Building a Nanobody Interface on a Fungal CFEM Domain

The target is a CFEM domain-containing protein from Aspergillus, and the sequence used here may be only one domain of it. The binder is a nanobody, a single antibody domain of 118 residues that meets its target mainly through three loops, CDR1, CDR2 and CDR3. Everything below, structures and outcomes alike, was computed by a model rather than measured at the bench.

The target sequence: MKLSAIFAIGLASLAASQSINDVPKCAVPCLQDAVKSETSCGASDFKCACKGDNYKKVQSASTGCVIKACGQDVAIEQVVPAVQKLCGK
The starting nanobody: QVQLVESGGGLVQAGGSLRLSCVVSGSDISNSILGWYRQAPGKQRELVAAIFPGDITAYVDSVKGRFTISKDNAKKTVYLQMNSLKPEDTADYFCNLYNLDSPGERVWGQGTQVTVSS

Backbone model:
Amino acid sequence: MKLSAIFAIGLASLAASQSINDVPKCAVPCLQDAVKSETSCGASDFKCACKGDNYKKVQSASTGCVIKACGQDVAIEQVVPAVQKLCGK
Amino acid sequence: QVQLVESGGGLVQAGGSLRLSCVVSGSDISNSILGWYRQAPGKQRELVAAIFPGDITAYVDSVKGRFTISKDNAKKTVYLQMNSLKPEDTADYFCNLYNLDSPGERVWGQGTQVTVSS
Repeated sequence: MKLSAIFAIGLASLAASQSINDVPKCAVPCLQDAVKSETSCGASDFKCACKGDNYKKVQSASTGCVIKACGQDVAIEQVVPAVQKLCGK
Repeated sequence: QVQLVESGGGLVQAGGSLRLSCVVSGSDISNSILGWYRQAPGKQRELVAAIFPGDITAYVDSVKGRFTISKDNAKKTVYLQMNSLKPEDTADYFCNLYNLDSPGERVWGQGTQVTVSS
């Protein structure tokens, strides 16, 4: 019986839904750069980046970049709520 | 209960200046996005200017260089200084608070009318 075909292909890829996918793509590099520069987290380790003081450090460091990359309307209406949801806020 | 009260609107000739104020009660404003929006007759409401925590500001292109958003955390007040006013700036102006520590908490003021005559 070939467990690897059933286990690996069908279920994992269909169930893959990451909360970062709800963040507008224009903001993602800004957030990753801020995580890298302001925290000891891996640049894509958003679980780490959401904890404690890391959250506010990343927010402060990324705001200007997000506004420039996404525009203020997208930043306020889409990026902020998506990041709050990502971090369980 | 968070409330926002705008003031400072009125009638002004083109080229003139006005300063709008928005006083916030029931909340601290230091960790909120504060914005000024406007709605002209027959048009959709649009963002004019916003101030983010850390005093980062953003403006729609049509007001850059003419309008300045600022705030005073101690007075819980956000301001919009409007210079070189044009007839196309005529609108109801609304203050908005978006609390970054309370998801979904977004509060609007009642608006103040600005009319720019040619």

Residues are numbered sequentially along each chain, not by an antibody scheme. The site lies on target helices and poses a mixed chemical problem. An apolar patch of I67, I76 and V80 calls for greasy side chains, yet it is bordered by charged K56 and E77 and by polar Q59, Q72 and Q84. A binder must cover the patch while still satisfying its rim. In each round a candidate was compared with the best design so far, the template. A candidate predicted to be better became the new template; otherwise the template stayed as it was.

1. The first candidate changed three CDR2 residues: F52L, I56L and A58G. In the template, F52 packed against the target's T63, I67 and I76, I56 sat against T63, and A58 lay on Q72. If F52L, I56L and A58G were tested together, the candidate should come out far behind the template. The model could not settle on a confident placement, so no new contacts can be read. All three substitutions kept an apolar or very small residue, so lost polarity cannot be the explanation, and the shared result does not say which change mattered. The template stayed.

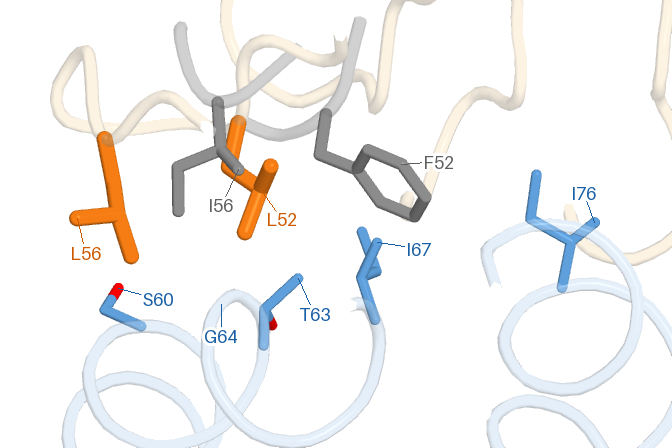
F52L and I56L near the target's T63, I67 and I76, with the old side chains in gray, the new ones in orange and the target's residues in blue. Throughout, dashed lines are the polar contacts of just the one model drawn; a bond that most other predictions lack is treated as absent in the text.

2. The next substitution was P103E, in CDR3. P103 had rested against the target's Q84 and K89. The P103E variant probably bound far less strongly than the template. Its pose was too uncertain to show what E103 did. A negative charge near positively charged K89 might have been expected to help, so the contacts do not explain this result. The starting design remained the template.

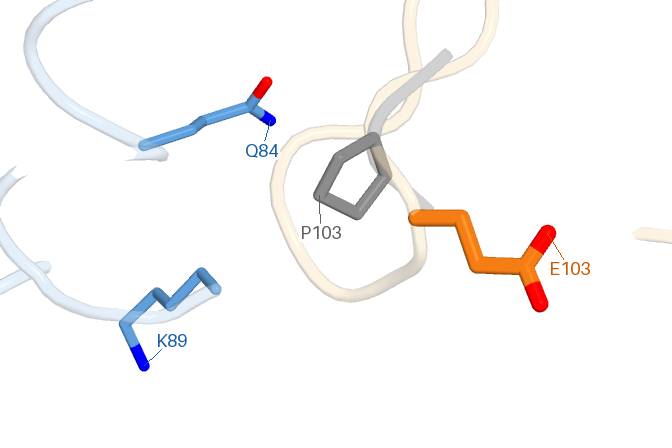
P103E beside the target's Q84 and K89.

3. P103L put a larger apolar residue at the same CDR3 position, where proline touched Q84 and K89 of the target. The complex formed by the target and the binder bearing P103L was likely much looser than with the template. Again no reliable pose emerged. Since leucine is as greasy as proline, the difference in size or shape is a more plausible cause than polarity. The template was unchanged.

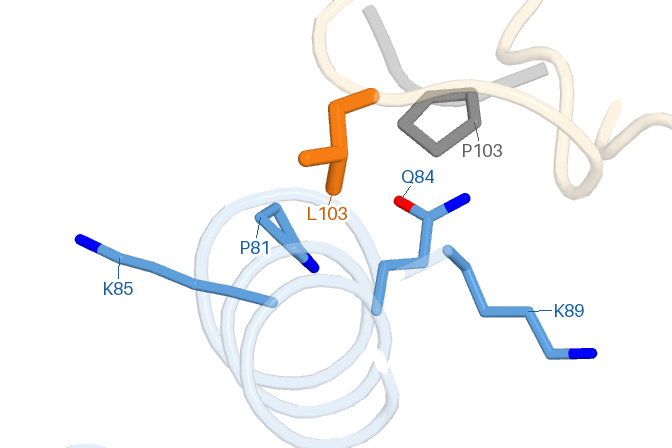
P103L with the target's P81, Q84, K85 and K89.

4. F52M tested the CDR2 phenylalanine by itself. F52 covered the target's T63, I67 and I76, three residues of the central patch. Once F52M was introduced, the binder became, by prediction, a much weaker one. The model lost its confident placement. Methionine is apolar and flexible but not aromatic, so the loss of the flat ring probably hurt. F52 was kept.

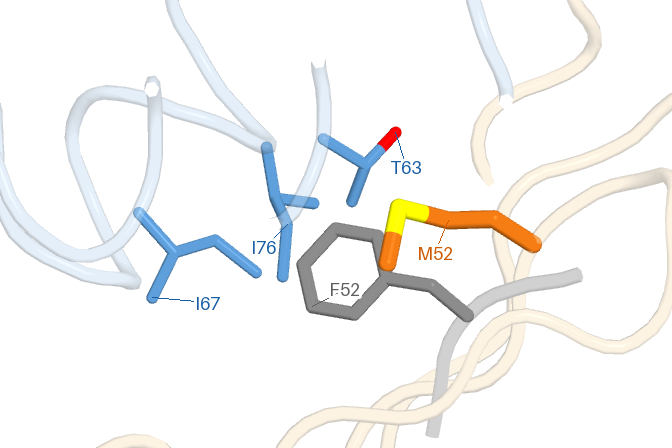
F52M facing the target's T63, I67 and I76.

5. I56Q, also in CDR2, replaced an isoleucine that packed against the target's T63. The I56Q variant was predicted to lose a great deal of affinity for the target. No dependable contacts could be assigned to Q56. Glutamine brings a polar amide where an apolar side chain had been, which likely suited this spot poorly. The template still carried I56.

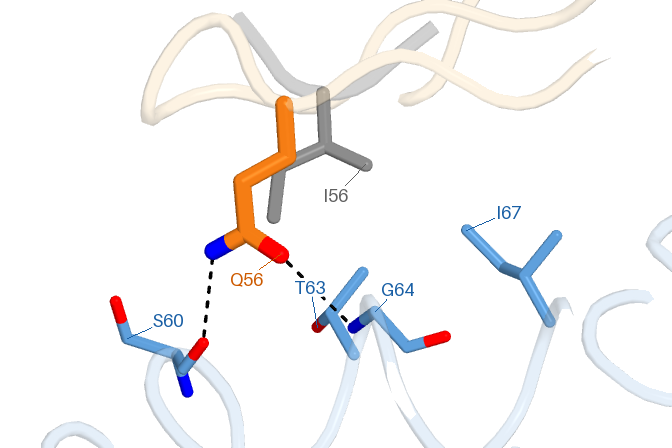
I56Q with the target's S60, T63, G64 and I67.

6. Three CDR3 substitutions came together: D101R, P103S and R106Q. D101 had formed a salt bridge with the target's K56, R106 had formed one with E77, and P103 touched Q84 and K89. If D101R, P103S and R106Q were tested as a set, the candidate should come out far behind the template. The pose was not trustworthy. The set removed both salt bridges and placed a positive arginine near positive K56, a likely source of trouble, though the separate contributions are unknown. The template held.

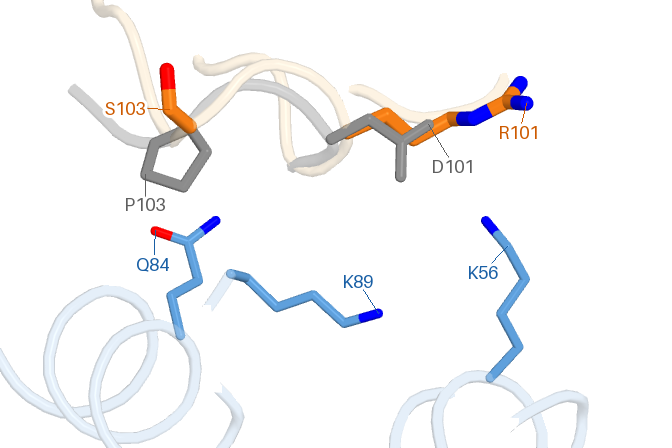
D101R and P103S laid onto the earlier design's pose, with the target's K56, Q84 and K89.

7. R106Y changed the CDR3 arginine alone, the residue whose positive charge paired with the target's E77. The R106Y variant probably bound far less strongly. The model offered no firm position for Y106. Tyrosine can be polar and aromatic, but it carries no positive charge to answer E77, and that is the likeliest reason. R106 remained in the template.

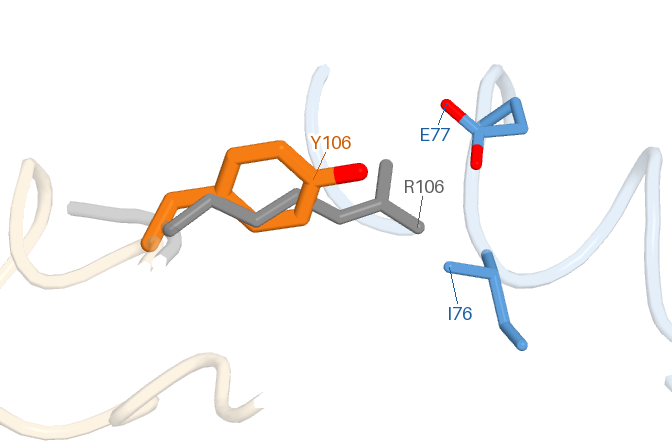
R106Y laid onto the earlier design's pose, with the target's I76 and E77.

8. This candidate spread its substitutions over all three loops: N31E in CDR1, Y59L in CDR2 and L100F in CDR3. N31 had made only marginal contact with the target's Q59. The backbone of Y59 hydrogen-bonded to Q72, while L100 packed on V80 and used its backbone to hydrogen-bond to Q84. The complex formed by the target and the binder bearing N31E, Y59L and L100F was likely much looser than with the template. With no confident pose and three changes at once, the cause cannot be assigned. None was carried forward.

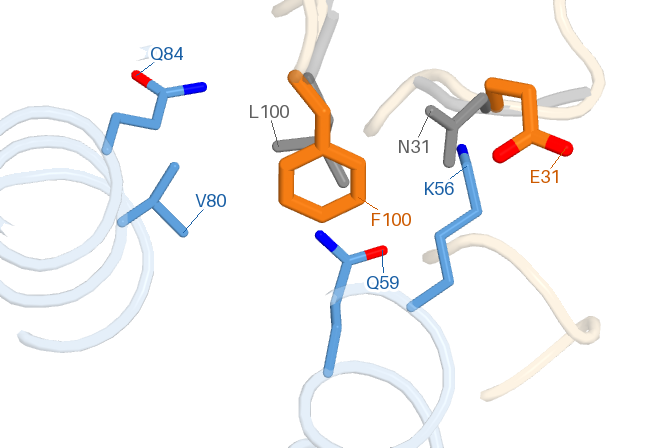
N31E and L100F laid onto the earlier design's pose, with the target's K56, Q59, V80 and Q84.

9. Y98F, in CDR3, removed just one hydroxyl group. Y98 had packed on the target's I76 and V80. Once Y98F was introduced, the binder became a much weaker one in the model's estimate. F98 could not be placed with confidence. Phenylalanine keeps the aromatic ring, so the missing polar hydroxyl is the natural suspect, although the template's listed contacts show only packing. Y98 stayed.

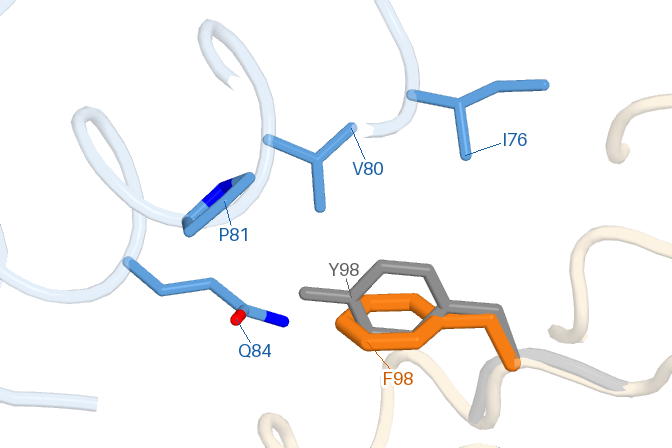
Y98F laid onto the earlier design's pose, with the target's I76, V80, P81 and Q84.

10. N31E returned, now joined by two CDR3 substitutions, D101E and S102I. N31 had only grazed the target's Q59, D101 held a salt bridge with K56, and S102 had no steady contact. The variant with N31E, D101E and S102I was predicted to gain affinity for the target. E31 now packed against K56, while E101 made only slight contact with it and I102 still had no steady partner. P103 no longer packed on Q84. Opposite charge may favor E31 beside K56, but the group does not reveal which substitution helped. All three were carried into a new template.

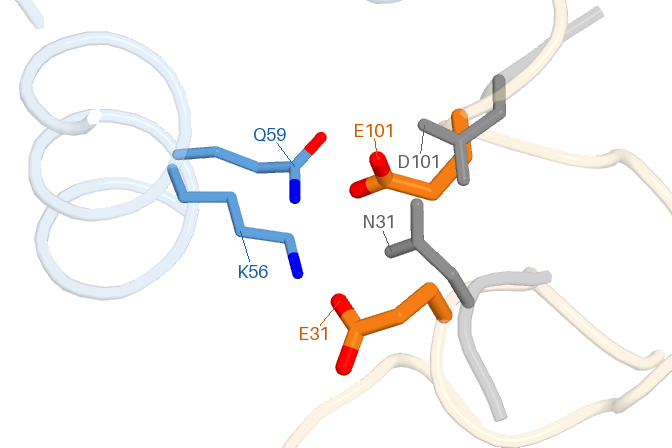
N31E and D101E around the target's K56 and Q59.

11. Working from that new template, the next candidate combined F52Y in CDR2 with N99Q and P103D in CDR3. F52 covered the target's T63, I67 and I76, N99 lightly touched Q84, and P103 packed on K89. If F52Y, N99Q and P103D were tested together, the candidate should come out far behind the template. No confident pose remained to interpret. Tyrosine keeps an aromatic ring but adds a polar hydroxyl over an apolar patch, which may have contributed; the trial cannot separate the three. The template was retained.

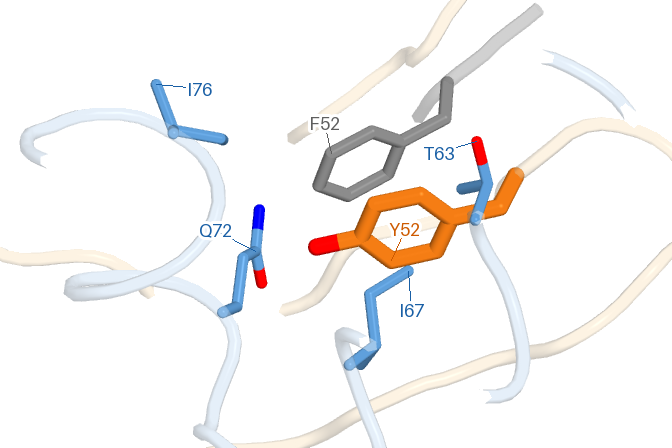
F52Y near the target's T63, I67, Q72 and I76.

12. I56L and Y59W in CDR2 were paired with R106L in CDR3. I56 packed on the target's T63, the backbone of Y59 hydrogen-bonded to Q72, and R106 made its salt bridge with E77. The variant carrying I56L, Y59W and R106L probably bound far less strongly. Its contacts could not be assigned reliably. Leucine has no charge to pair with E77, so R106L is a likely contributor, but not a proven sole cause. Nothing was carried forward.

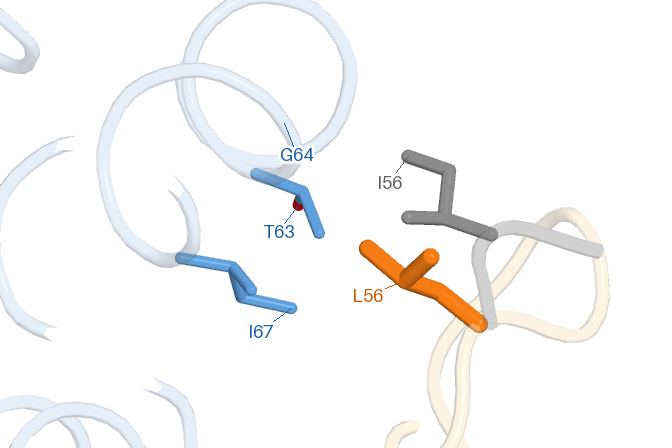
I56L with the target's T63, G64 and I67.

13. Y98W enlarged the CDR3 aromatic residue that packed on the target's I76 and V80. The complex formed by the target and the binder bearing Y98W was likely looser than with the template, a plain loss rather than a large one. Here the pose survived. W98 kept both contacts, added P81 and hydrogen-bonded to Q84; Y37 gained a hydrogen bond to E77, and L47 packed on I76. However, E31 lost K56 and I33 lost I76. The larger ring may have displaced contacts worth more than those it gained. Y98 was kept.

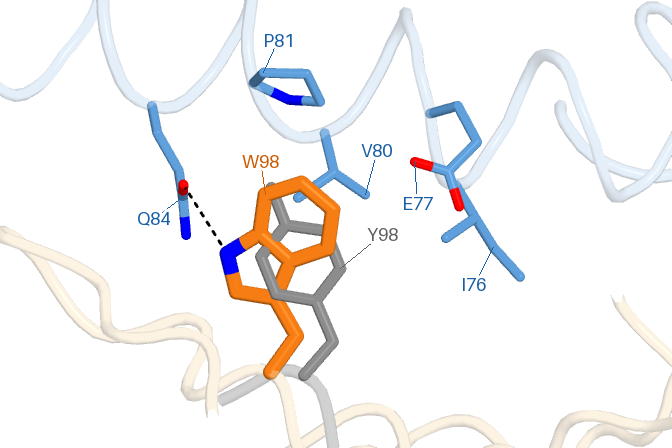
Y98W with the target's I76, E77, V80, P81 and Q84.

14. Three charged residues were introduced at once: I56K in CDR2, with L100D and P103R in CDR3. I56 packed on the target's T63, L100 on Q59 and V80, and P103 on K89. Once I56K, L100D and P103R were introduced, the binder became a much weaker one, by prediction. No confident pose was found. Charge replaced apolar side chains at all three contacts, and R103 would share its positive charge with nearby K89; either could explain the loss. The template did not change.

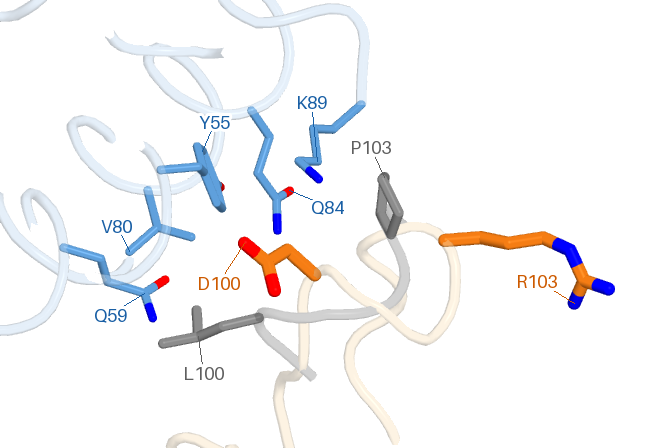
L100D and P103R laid onto the earlier design's pose, with the target's Y55, Q59, V80, Q84 and K89.

15. One substitution fell in each loop: I33L in CDR1, Y59S in CDR2 and L100N in CDR3. I33 packed on the target's I76, the backbone of Y59 hydrogen-bonded to Q72, and L100 packed on Q59 and V80. The variant with I33L, Y59S and L100N was predicted to lose much of its affinity for the target. Yet a pose could be read. L33 touched I76 and V80, and S59 kept the backbone hydrogen bond. Y37 hydrogen-bonded to E77, while L47 and A50 packed on I76. N100, by contrast, only brushed K89. Polar asparagine giving up the contact with V80 is a plausible cause, though not an isolated one. The template stayed.

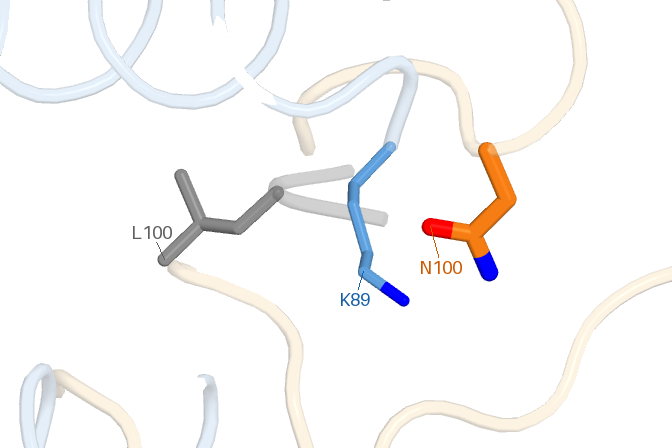
L100N near the target's K89, with the old binder laid onto the new pose.

16. E101S was a single CDR3 substitution. E101 had made only slight contact with the target's K56. If E101S were tested, it should come out ahead of the template. The backbone of S101 now hydrogen-bonded to Q84, while E31 no longer packed on K56. Serine is smaller and uncharged, which may have let the loop settle closer to Q84. E101S was carried forward, joining N31E and S102I in the new template.

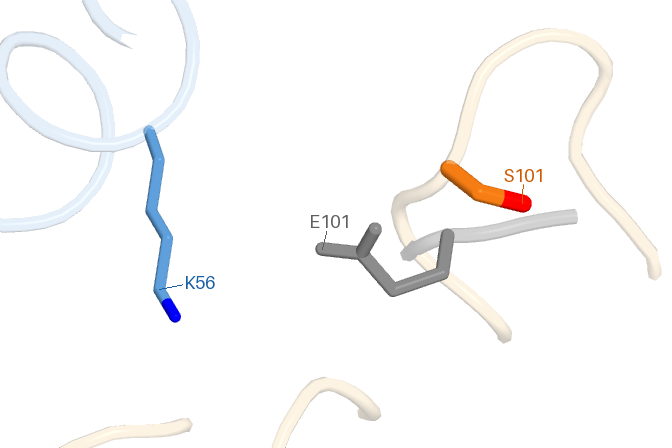
E101S near the target's K56.

17. N99Q, I102V and G104W all changed CDR3 in the updated template. There, the backbone of N99 hydrogen-bonded to the target's Q84, I102 packed on Y55 and C87, and G104 lightly touched Q84. The variant with N99Q, I102V and G104W probably bound far less strongly. The model gave no confident placement. Tryptophan is vastly bulkier than glycine and may not have fitted near Q84, but the other two changes cannot be cleared. The template remained.

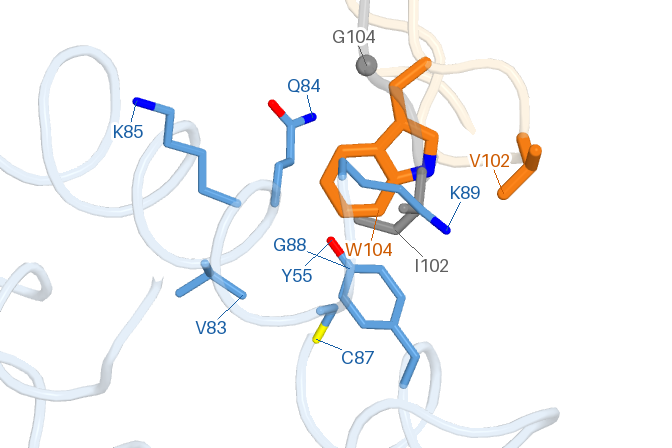
I102V and G104W with the target's Y55, V83, Q84, K85, C87, G88 and K89.

18. A58R in CDR2 was combined with N99K and G104I in CDR3. A58 packed on the target's Q72, the backbone of N99 hydrogen-bonded to Q84, and G104 touched Q84 slightly. The complex formed by the target and the binder bearing A58R, N99K and G104I was likely much looser than with the template. No contacts could be assigned with confidence. Larger side chains at two tight positions, 58 and 104, may have been hard to accommodate, though the effects remain mixed. None was adopted.

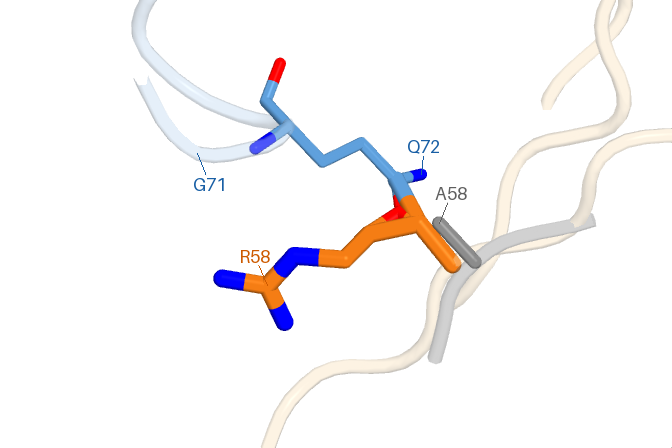
A58R beside the target's G71 and Q72.

The best design overall was therefore the template from candidate 16. It differs from the starting nanobody by N31E, D101S and S102I, and is predicted to bind far more strongly than that start.

The final nanobody: QVQLVESGGGLVQAGGSLRLSCVVSGSDISESILGWYRQAPGKQRELVAAIFPGDITAYVDSVKGRFTISKDNAKKTVYLQMNSLKPEDTADYFCNLYNLSIPGERVWGQGTQVTVSS

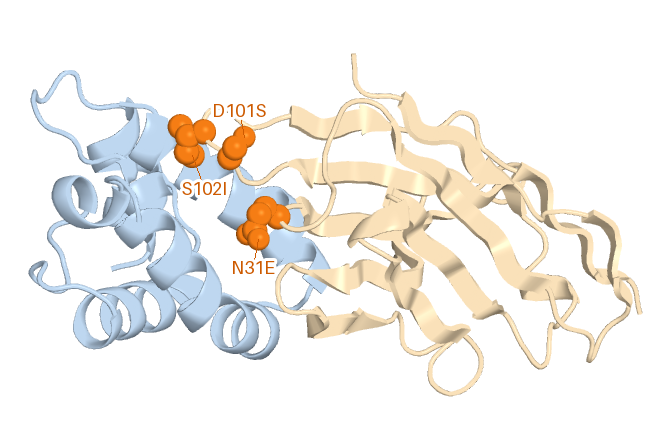
The whole final complex, with the target in pale blue, the binder in pale orange and the side chains that differ from the start as orange spheres.

What does this target want from a binder? The predictions favor an apolar center. F52 covers T63, I67 and I76, and losing its aromatic ring to methionine was costly on its own; tyrosine failed only in company, so it remains less certain. I56 should stay apolar, since glutamine alone failed, while leucine was never tested alone. Y98 appears to need both its ring and its hydroxyl: phenylalanine fared far worse and tryptophan worse. L100 is best kept as leucine, though every replacement there came with other changes.

At the rim, a positive charge at position 106 suits E77; no uncharged replacement worked, and tyrosine failed alone. The salt bridge to K56 proved dispensable, because the final design does without it. At position 101, small serine did better than glutamate and let the backbone reach Q84. Isoleucine at 102 ends up against Y55 and C87, but its own share of the gain was not isolated, nor was that of E31.

Finally, P103 is best left alone: glutamate and leucine each failed singly, for reasons the contacts do not settle. Bulk at A58 or G104, and changes at Y59 or N99, appeared only in losing combinations, so caution there is sensible but unproven.